Designing a minibinder for a DprA winged helix protein

An arginine stands on a helix of our target, with a second arginine beside it and leucine and isoleucine side chains close by, so a binder meets positive charge and greasy surface together. The target is a DprA winged helix domain-containing protein from Xanthomonas hortorum pv. pelargonii.

Here is the target sequence: MTPRKTDLAVTALQSHRSPLTLLQRRALILADGQRDLATLAQLLGGDAATLVQTLCAMGYLQLGEAGAGAGGIVDSPQFNASQN

And here is our starting minibinder, 94 residues long: SNHLSNTGLLVLGLGEIAEEMDKAIKKKDDKGVEKAISGFKNLAPVYIKDAKSPKKRKRALKRLIKTVKKLKKKVSKKNKKKLNKILKIMEKNA

Every structure and every effect on binding that I describe is predicted by computer, not measured.

That arginine is the target's Arg26. From the binder's first helix, Glu20 forms a salt bridge with it and Ile17 rests against it, while Glu16 pairs with target Arg25, and Leu9 and Leu10 cover target Ile29. The binder's second helix lies across target Leu30 and Leu43, and its opening loop reaches target Val10 and Gln14. Both chains have a Leu43, so keep the two apart. We compare each mutant with the best design so far, which I call the incumbent.

With the starting design as the baseline, Glu20Val sharply lowers predicted affinity. Valine still leans on target Leu22, as the glutamate does, but it cannot form the salt bridge to target Arg26. The charge pair therefore looks like the valuable part, and we keep the glutamate.

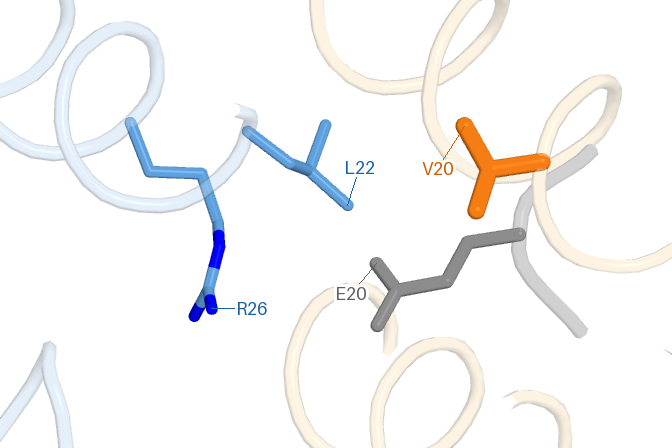
Glu20Val is shown with target Leu22 and Arg26, the old side chain in gray, the new one in orange and the target's residues in blue. Throughout, dashed lines are the polar contacts of just the one model drawn; only those that persist from model to model count as bonds in the text.

Make His3Asp and Leu12Val together, and the binder is expected to bind less readily. In the loop, histidine lies against target Val10, whereas aspartate finds no lasting partner, and neighboring Leu4 lets go of target Gln14. At position 12, leucine grazes target Leu13 and Arg25, and valine reaches only the arginine. A loosened loop may be the cost, but either change could cause it.

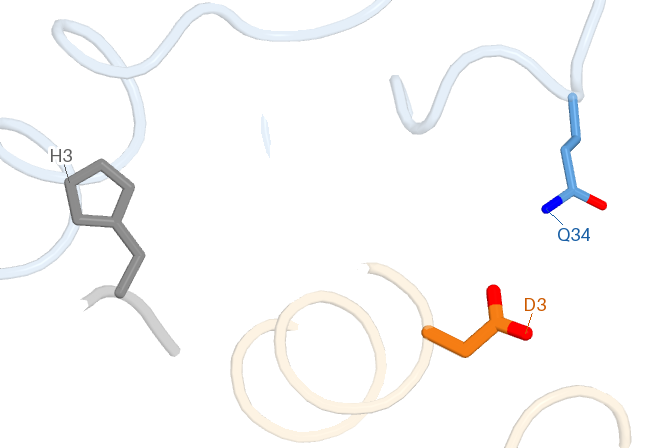
His3Asp appears with target Gln34, the old binder laid onto the new pose.

Now take Glu20Lys, which greatly weakens modelled affinity. The mutant cannot be placed reliably on the target, so we have no new contacts to read. A positive side chain replacing the partner of target Arg26 plausibly turns attraction into repulsion.

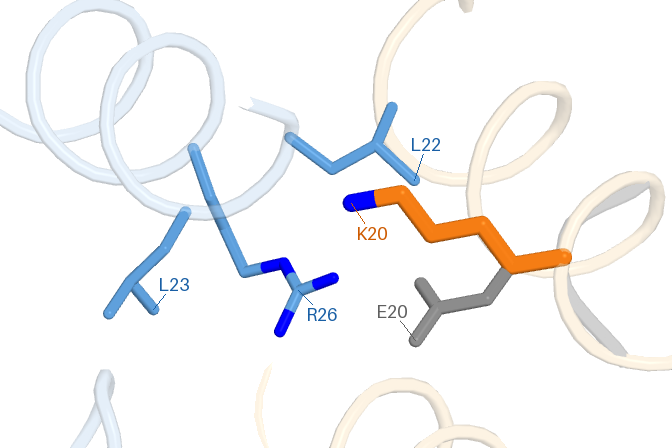
Glu20Lys is laid onto the earlier design's pose, with target Leu22, Leu23 and Arg26.

After Gly13Ala and Asn42Ser, predicted binding deteriorates badly. Locally, little differs: alanine skims target Ile29 as glycine does, and serine keeps the asparagine's contact with target Leu43, including the hydrogen bond to its backbone. Farther away, the binder loses contact with target Val10 and Lys5 through His3 and Leu9, along with Leu4's backbone hydrogen bond. Perhaps the whole binder sits a little differently.

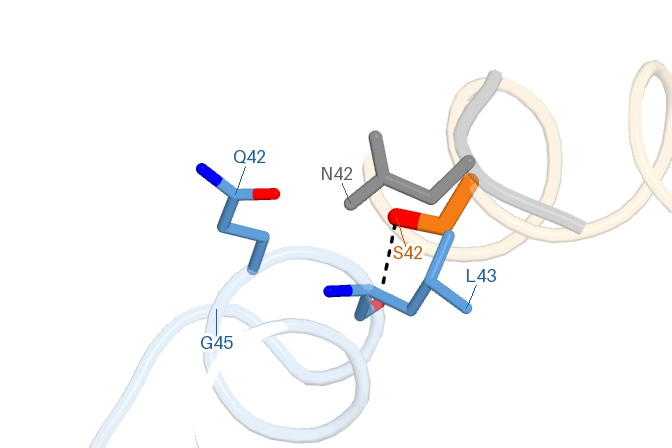
Asn42Ser is drawn beside target Gln42, Leu43 and Gly45.

For the Leu4Tyr and Leu43Tyr mutant, the computed strength of binding shrinks a great deal. The binder's Tyr43 keeps the leucine's contact with target Leu30, reaches Arg26 and hydrogen bonds to the backbone of target Leu43. But Tyr4 leaves target Gln14, and the binder's His3, Ile17 and Glu20 lose packing contacts. A new hydrogen bond has to be weighed against what disappears elsewhere.

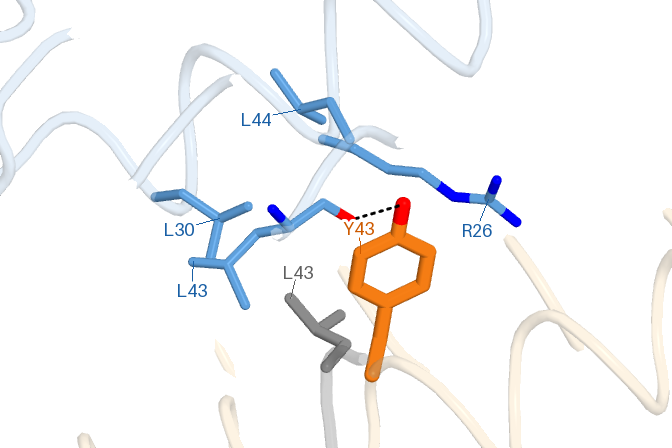
The binder's Leu43Tyr is shown among target Arg26, Leu30, Leu43 and Leu44.

Against the incumbent, His3Ser with Leu9Ile lowers predicted affinity steeply. Before the changes, His3 meets target Val10 and Leu9 nestles among target Lys5, Leu13 and Ile29; afterward, the binder's placement is uncertain. Isoleucine branches closer to the backbone and may fit that spot poorly, though we cannot separate this from losing the histidine.

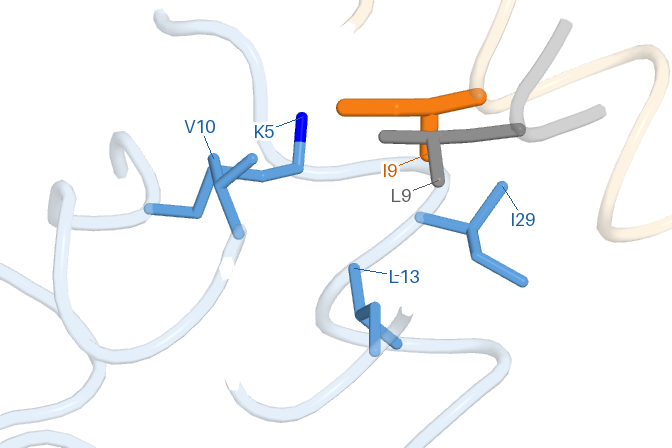
Leu9Ile appears with target Lys5, Val10, Leu13 and Ile29.

With Leu10Ile alone, the binder is predicted to engage the target less readily. Both side chains rest on target Ile29, and the visible loss is remote, between binder His3 and target Val10. Since size and greasiness are conserved, I infer that shape matters here.

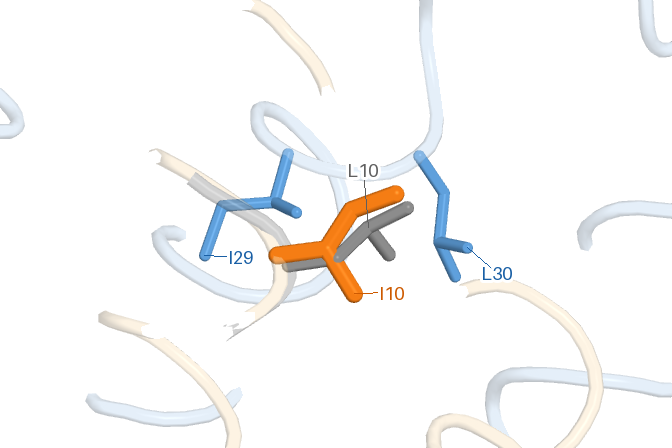
Leu10Ile is shown next to target Ile29 and Leu30.

Consider Lys23Ala, which leaves computed affinity about as it is. Neither lysine nor alanine at this first-helix position keeps up any contact with the target, which fits the result. The starting design remains the incumbent.

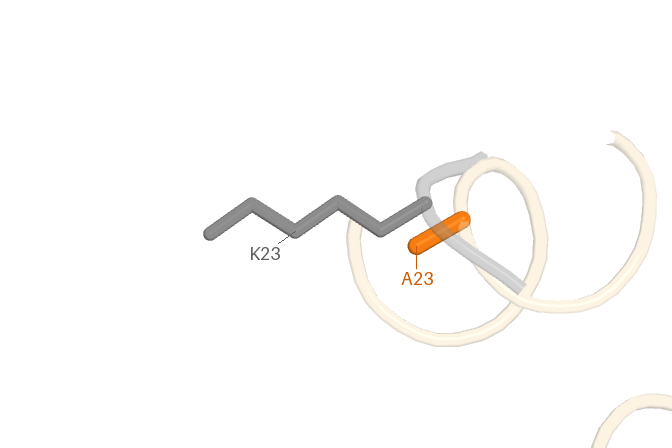
Lys23Ala is shown with no target residue near enough to draw.

Following Leu4Ala and Leu10Ala, modelled binding falls off severely. The leucines sit against target Gln14 and Ile29 respectively, and the alanines only brush them. Binder His3 also leaves target Val10, and binder Asn42 loses its hydrogen bond. Methyl groups are probably too short to replace this packing.

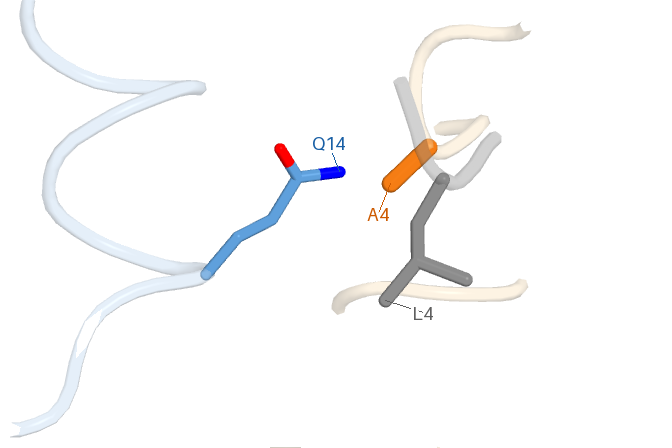
Leu4Ala is drawn with target Gln14.

For the Glu16Asn and Glu20Asn mutant, expected binding strength drops a long way. The changes remove the acidic partners of target Arg25 and Arg26, and no trustworthy arrangement of the complex emerges. Asparagine is polar but shorter and uncharged. Every replacement of Glu20 we have seen gives up its negative charge, which suggests a common cause.

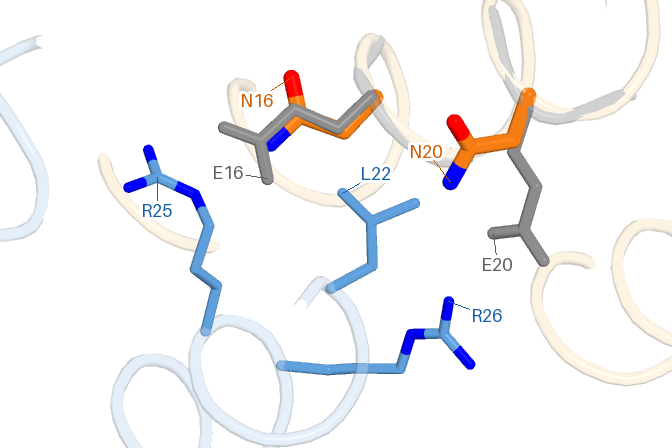
Glu16Asn and Glu20Asn are laid onto the earlier design's pose, with target Leu22, Arg25 and Arg26.

Relative to the incumbent, Leu12Ile lowers predicted affinity. Like valine earlier, isoleucine keeps a glancing contact with target Arg25 and loses the one with Leu13. Once again the binder's loop gives up target Val10 and its hydrogen bond to Gln14, this time with His3 unchanged. Branching near the backbone at position 12 may be enough to unsettle it.

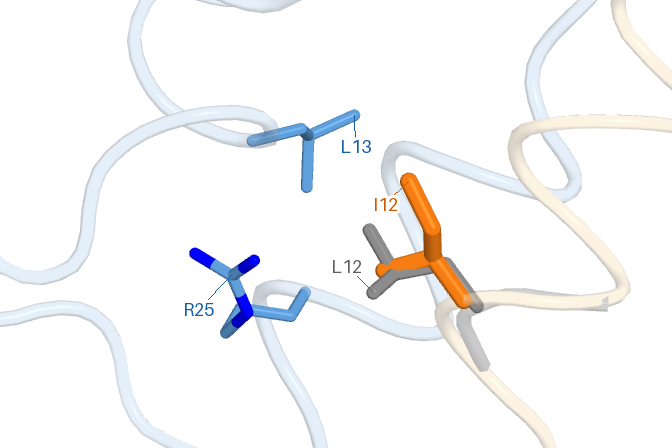
Leu12Ile appears beside target Leu13 and Arg25.

Give the binder Gly13Ala and Asn42Pro, and it is expected to bind far less readily. Alanine again just skims target Ile29. Proline loses the asparagine's hydrogen bond and scarcely reaches target Leu43, although the binder's own Leu43 gains contact with target Arg26. Proline may strain the second helix, but both mutants at position 42 also carry Gly13Ala, so the blame stays unassigned.

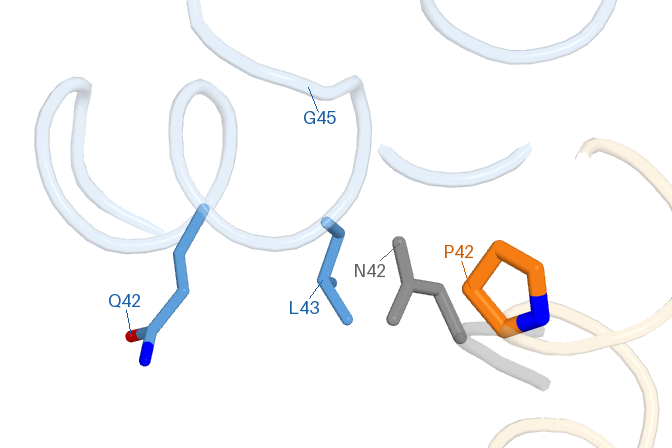
Asn42Pro is shown with target Gln42, Leu43 and Gly45.

Now take Gly39Gln, which improves predicted affinity. This second-helix position makes only a light contact with target Arg26, before and after, so the local picture does not explain the gain. Elsewhere, binder Leu12 settles against target Leu13 and Ile29, and binder Leu43 against target Arg26. Meanwhile the binder's His3 leaves target Val10, and its Leu4 and Asn6 lose hydrogen bonds. The interface appears to resettle, and this mutant becomes the incumbent.

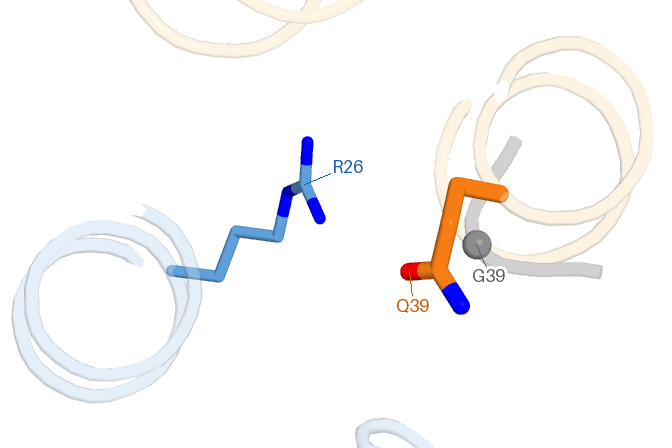
Gly39Gln is drawn with target Arg26.

After Asn6Asp and Pro45Ile, computed binding improves. Asn6 has no stable partner in the incumbent, whereas aspartate forms a salt bridge with target Lys5, despite lying near the like charge of target Asp32. Binder Leu4 regains its hydrogen bond and Leu9 returns to target Lys5 and Leu13, while the binder's Leu12 and Leu43 give up some packing. Position 45 stays off the target, though removing a proline could steady the helix. Either change may contribute, and we carry both forward.

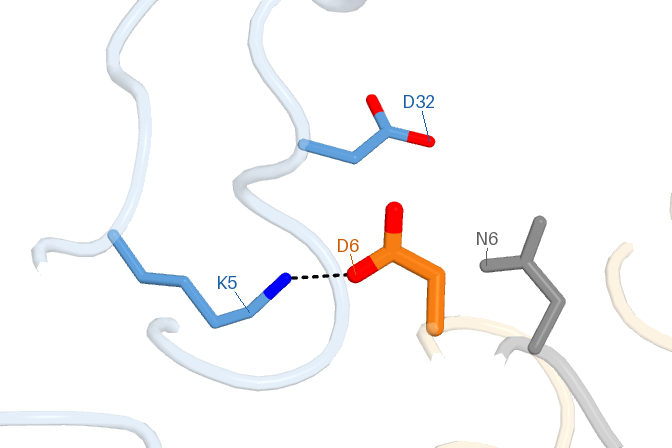
Asn6Asp appears with target Lys5 and Asp32.

For the Val46Phe and Asp50Glu mutant, predicted binding strength shrinks drastically. In the incumbent, Val46 fits against target Leu30 and Leu43, and Asp50 pairs with target Arg35 close to Asp32. The mutant has no dependable docked position. Both changes keep the chemical class and add size, so crowding is a reasonable guess.

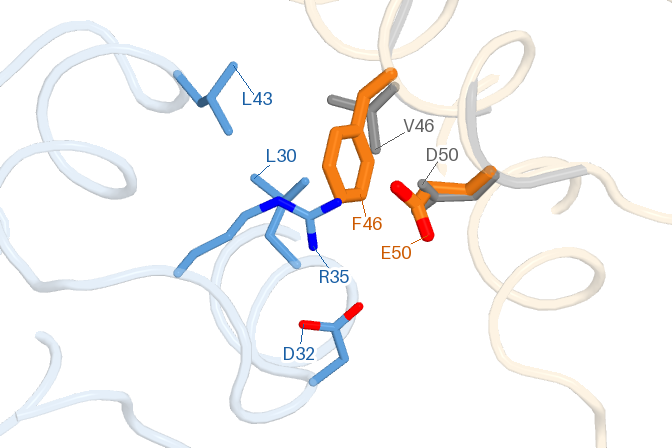
Val46Phe and Asp50Glu are laid onto the earlier design's pose, with target Leu30, Asp32, Arg35 and Leu43.

With the incumbent as the baseline, Ile17Tyr plus Gln39Leu greatly lowers modelled affinity. In this incumbent, Gln39 is well engaged: it lies against target Arg26 and Leu44, and hydrogen bonds to that arginine and to the backbone of target Leu43 and Leu44. Leucine's side chain cannot make those bonds, and merely grazes the target from Gln42 to Gly45. Tyr17 keeps the isoleucine's contact with target Arg26 and bonds to the backbone of target Leu43, but binder Asn42 loses its hold there and binder Leu4 loses its hydrogen bond. The missing amide is a likely cost, and the bulky ring may be another.

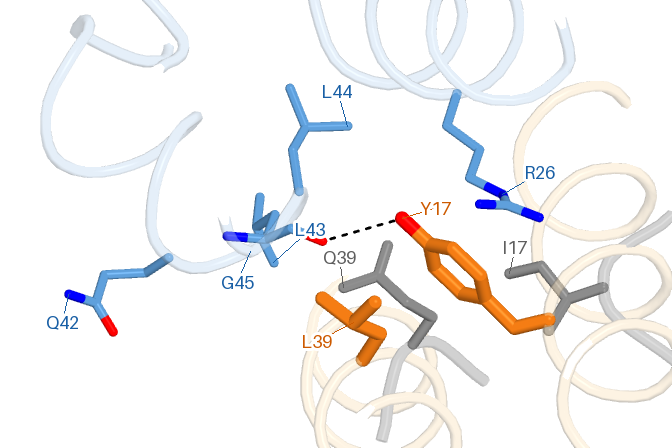
Gln39Leu and Ile17Tyr are shown with target Arg26, Gln42, Leu43, Leu44 and Gly45.

Introduce Gln39Arg and Leu43Val, and the binder is predicted to bind much less readily. Its position on the target becomes too uncertain to read. Arginine would bring positive charge to where glutamine bonds with target Arg26, and valine may fall short of the leucine's reach to target Arg26 and Leu30. We keep neither.

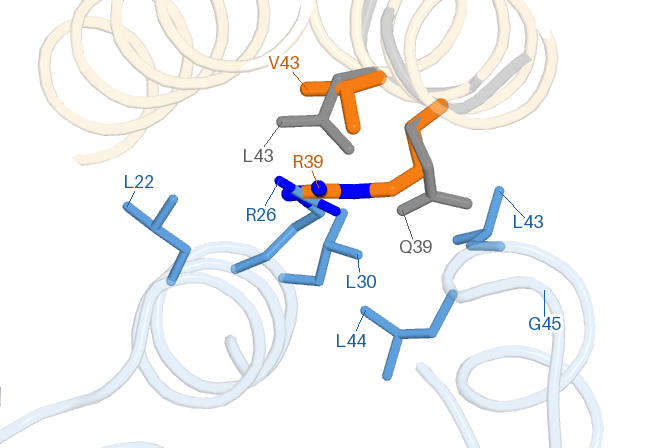
The binder's Gln39Arg and Leu43Val are laid onto the earlier design's pose, with target Leu22, Arg26, Leu30, Leu43, Leu44 and Gly45.

Consider Gly8Glu with Ile17Thr, a pair that improves computed affinity. Where isoleucine simply rests against target Arg26, threonine makes a hydrogen bond to it, and the backbone of binder Asn2 gains one to target Gln14. Glu8, like the glycine, has no lasting target contact, though glutamate generally suits a helix better. A small polar partner for the arginine is an appealing explanation, but the changes are not tested apart. Both are kept.

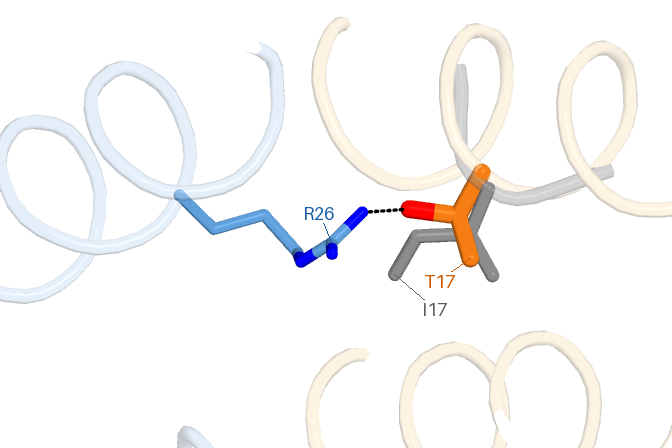
Ile17Thr is drawn beside target Arg26.

That mutant is our best design overall, carrying Asn6Asp, Gly8Glu, Ile17Thr, Gly39Gln and Pro45Ile. It is predicted to bind far better than the starting design, and its interface is modelled with confidence.

Here is its sequence: SNHLSDTELLVLGLGETAEEMDKAIKKKDDKGVEKAISQFKNLAIVYIKDAKSPKKRKRALKRLIKTVKKLKKKVSKKNKKKLNKILKIMEKNA

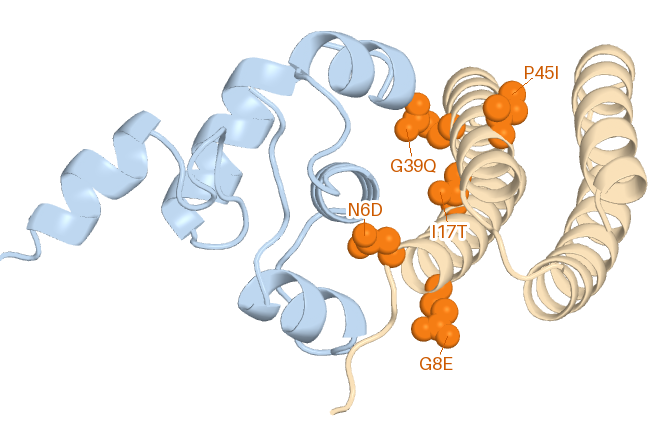
The whole final complex shows the target in pale blue and the binder in pale orange, with side chains that differ from the start as orange spheres.

So what does this target want? The predictions favor surrounding its Arg26 with acidic and polar partners: glutamate at binder position 20, glutamine at 39 and threonine at 17. The first two have support from single changes, and the threonine only as part of a pair. The favored design also answers the target's Lys5, Arg25 and Arg35 with acids at binder positions 6, 16 and 50.

Between those charges, the predictions favor aliphatic side chains of a particular shape: leucines at 9 and 10 over target Ile29, another at 12, and leucine at 43 with valine at 46 over target Leu30. At the edges, binder Asn42 bonds to the target's backbone, and the loop bearing His3 and Leu4 holds target Val10 and Gln14.

They argue against removing or reversing the charge at binder position 20, and against branching near the backbone at 10 or 12. Less directly, because the changes come in pairs, they also discourage aromatic rings at 4, 17, 43 or 46, trimming interface leucines, alanine at 13, and leucine or arginine at 39.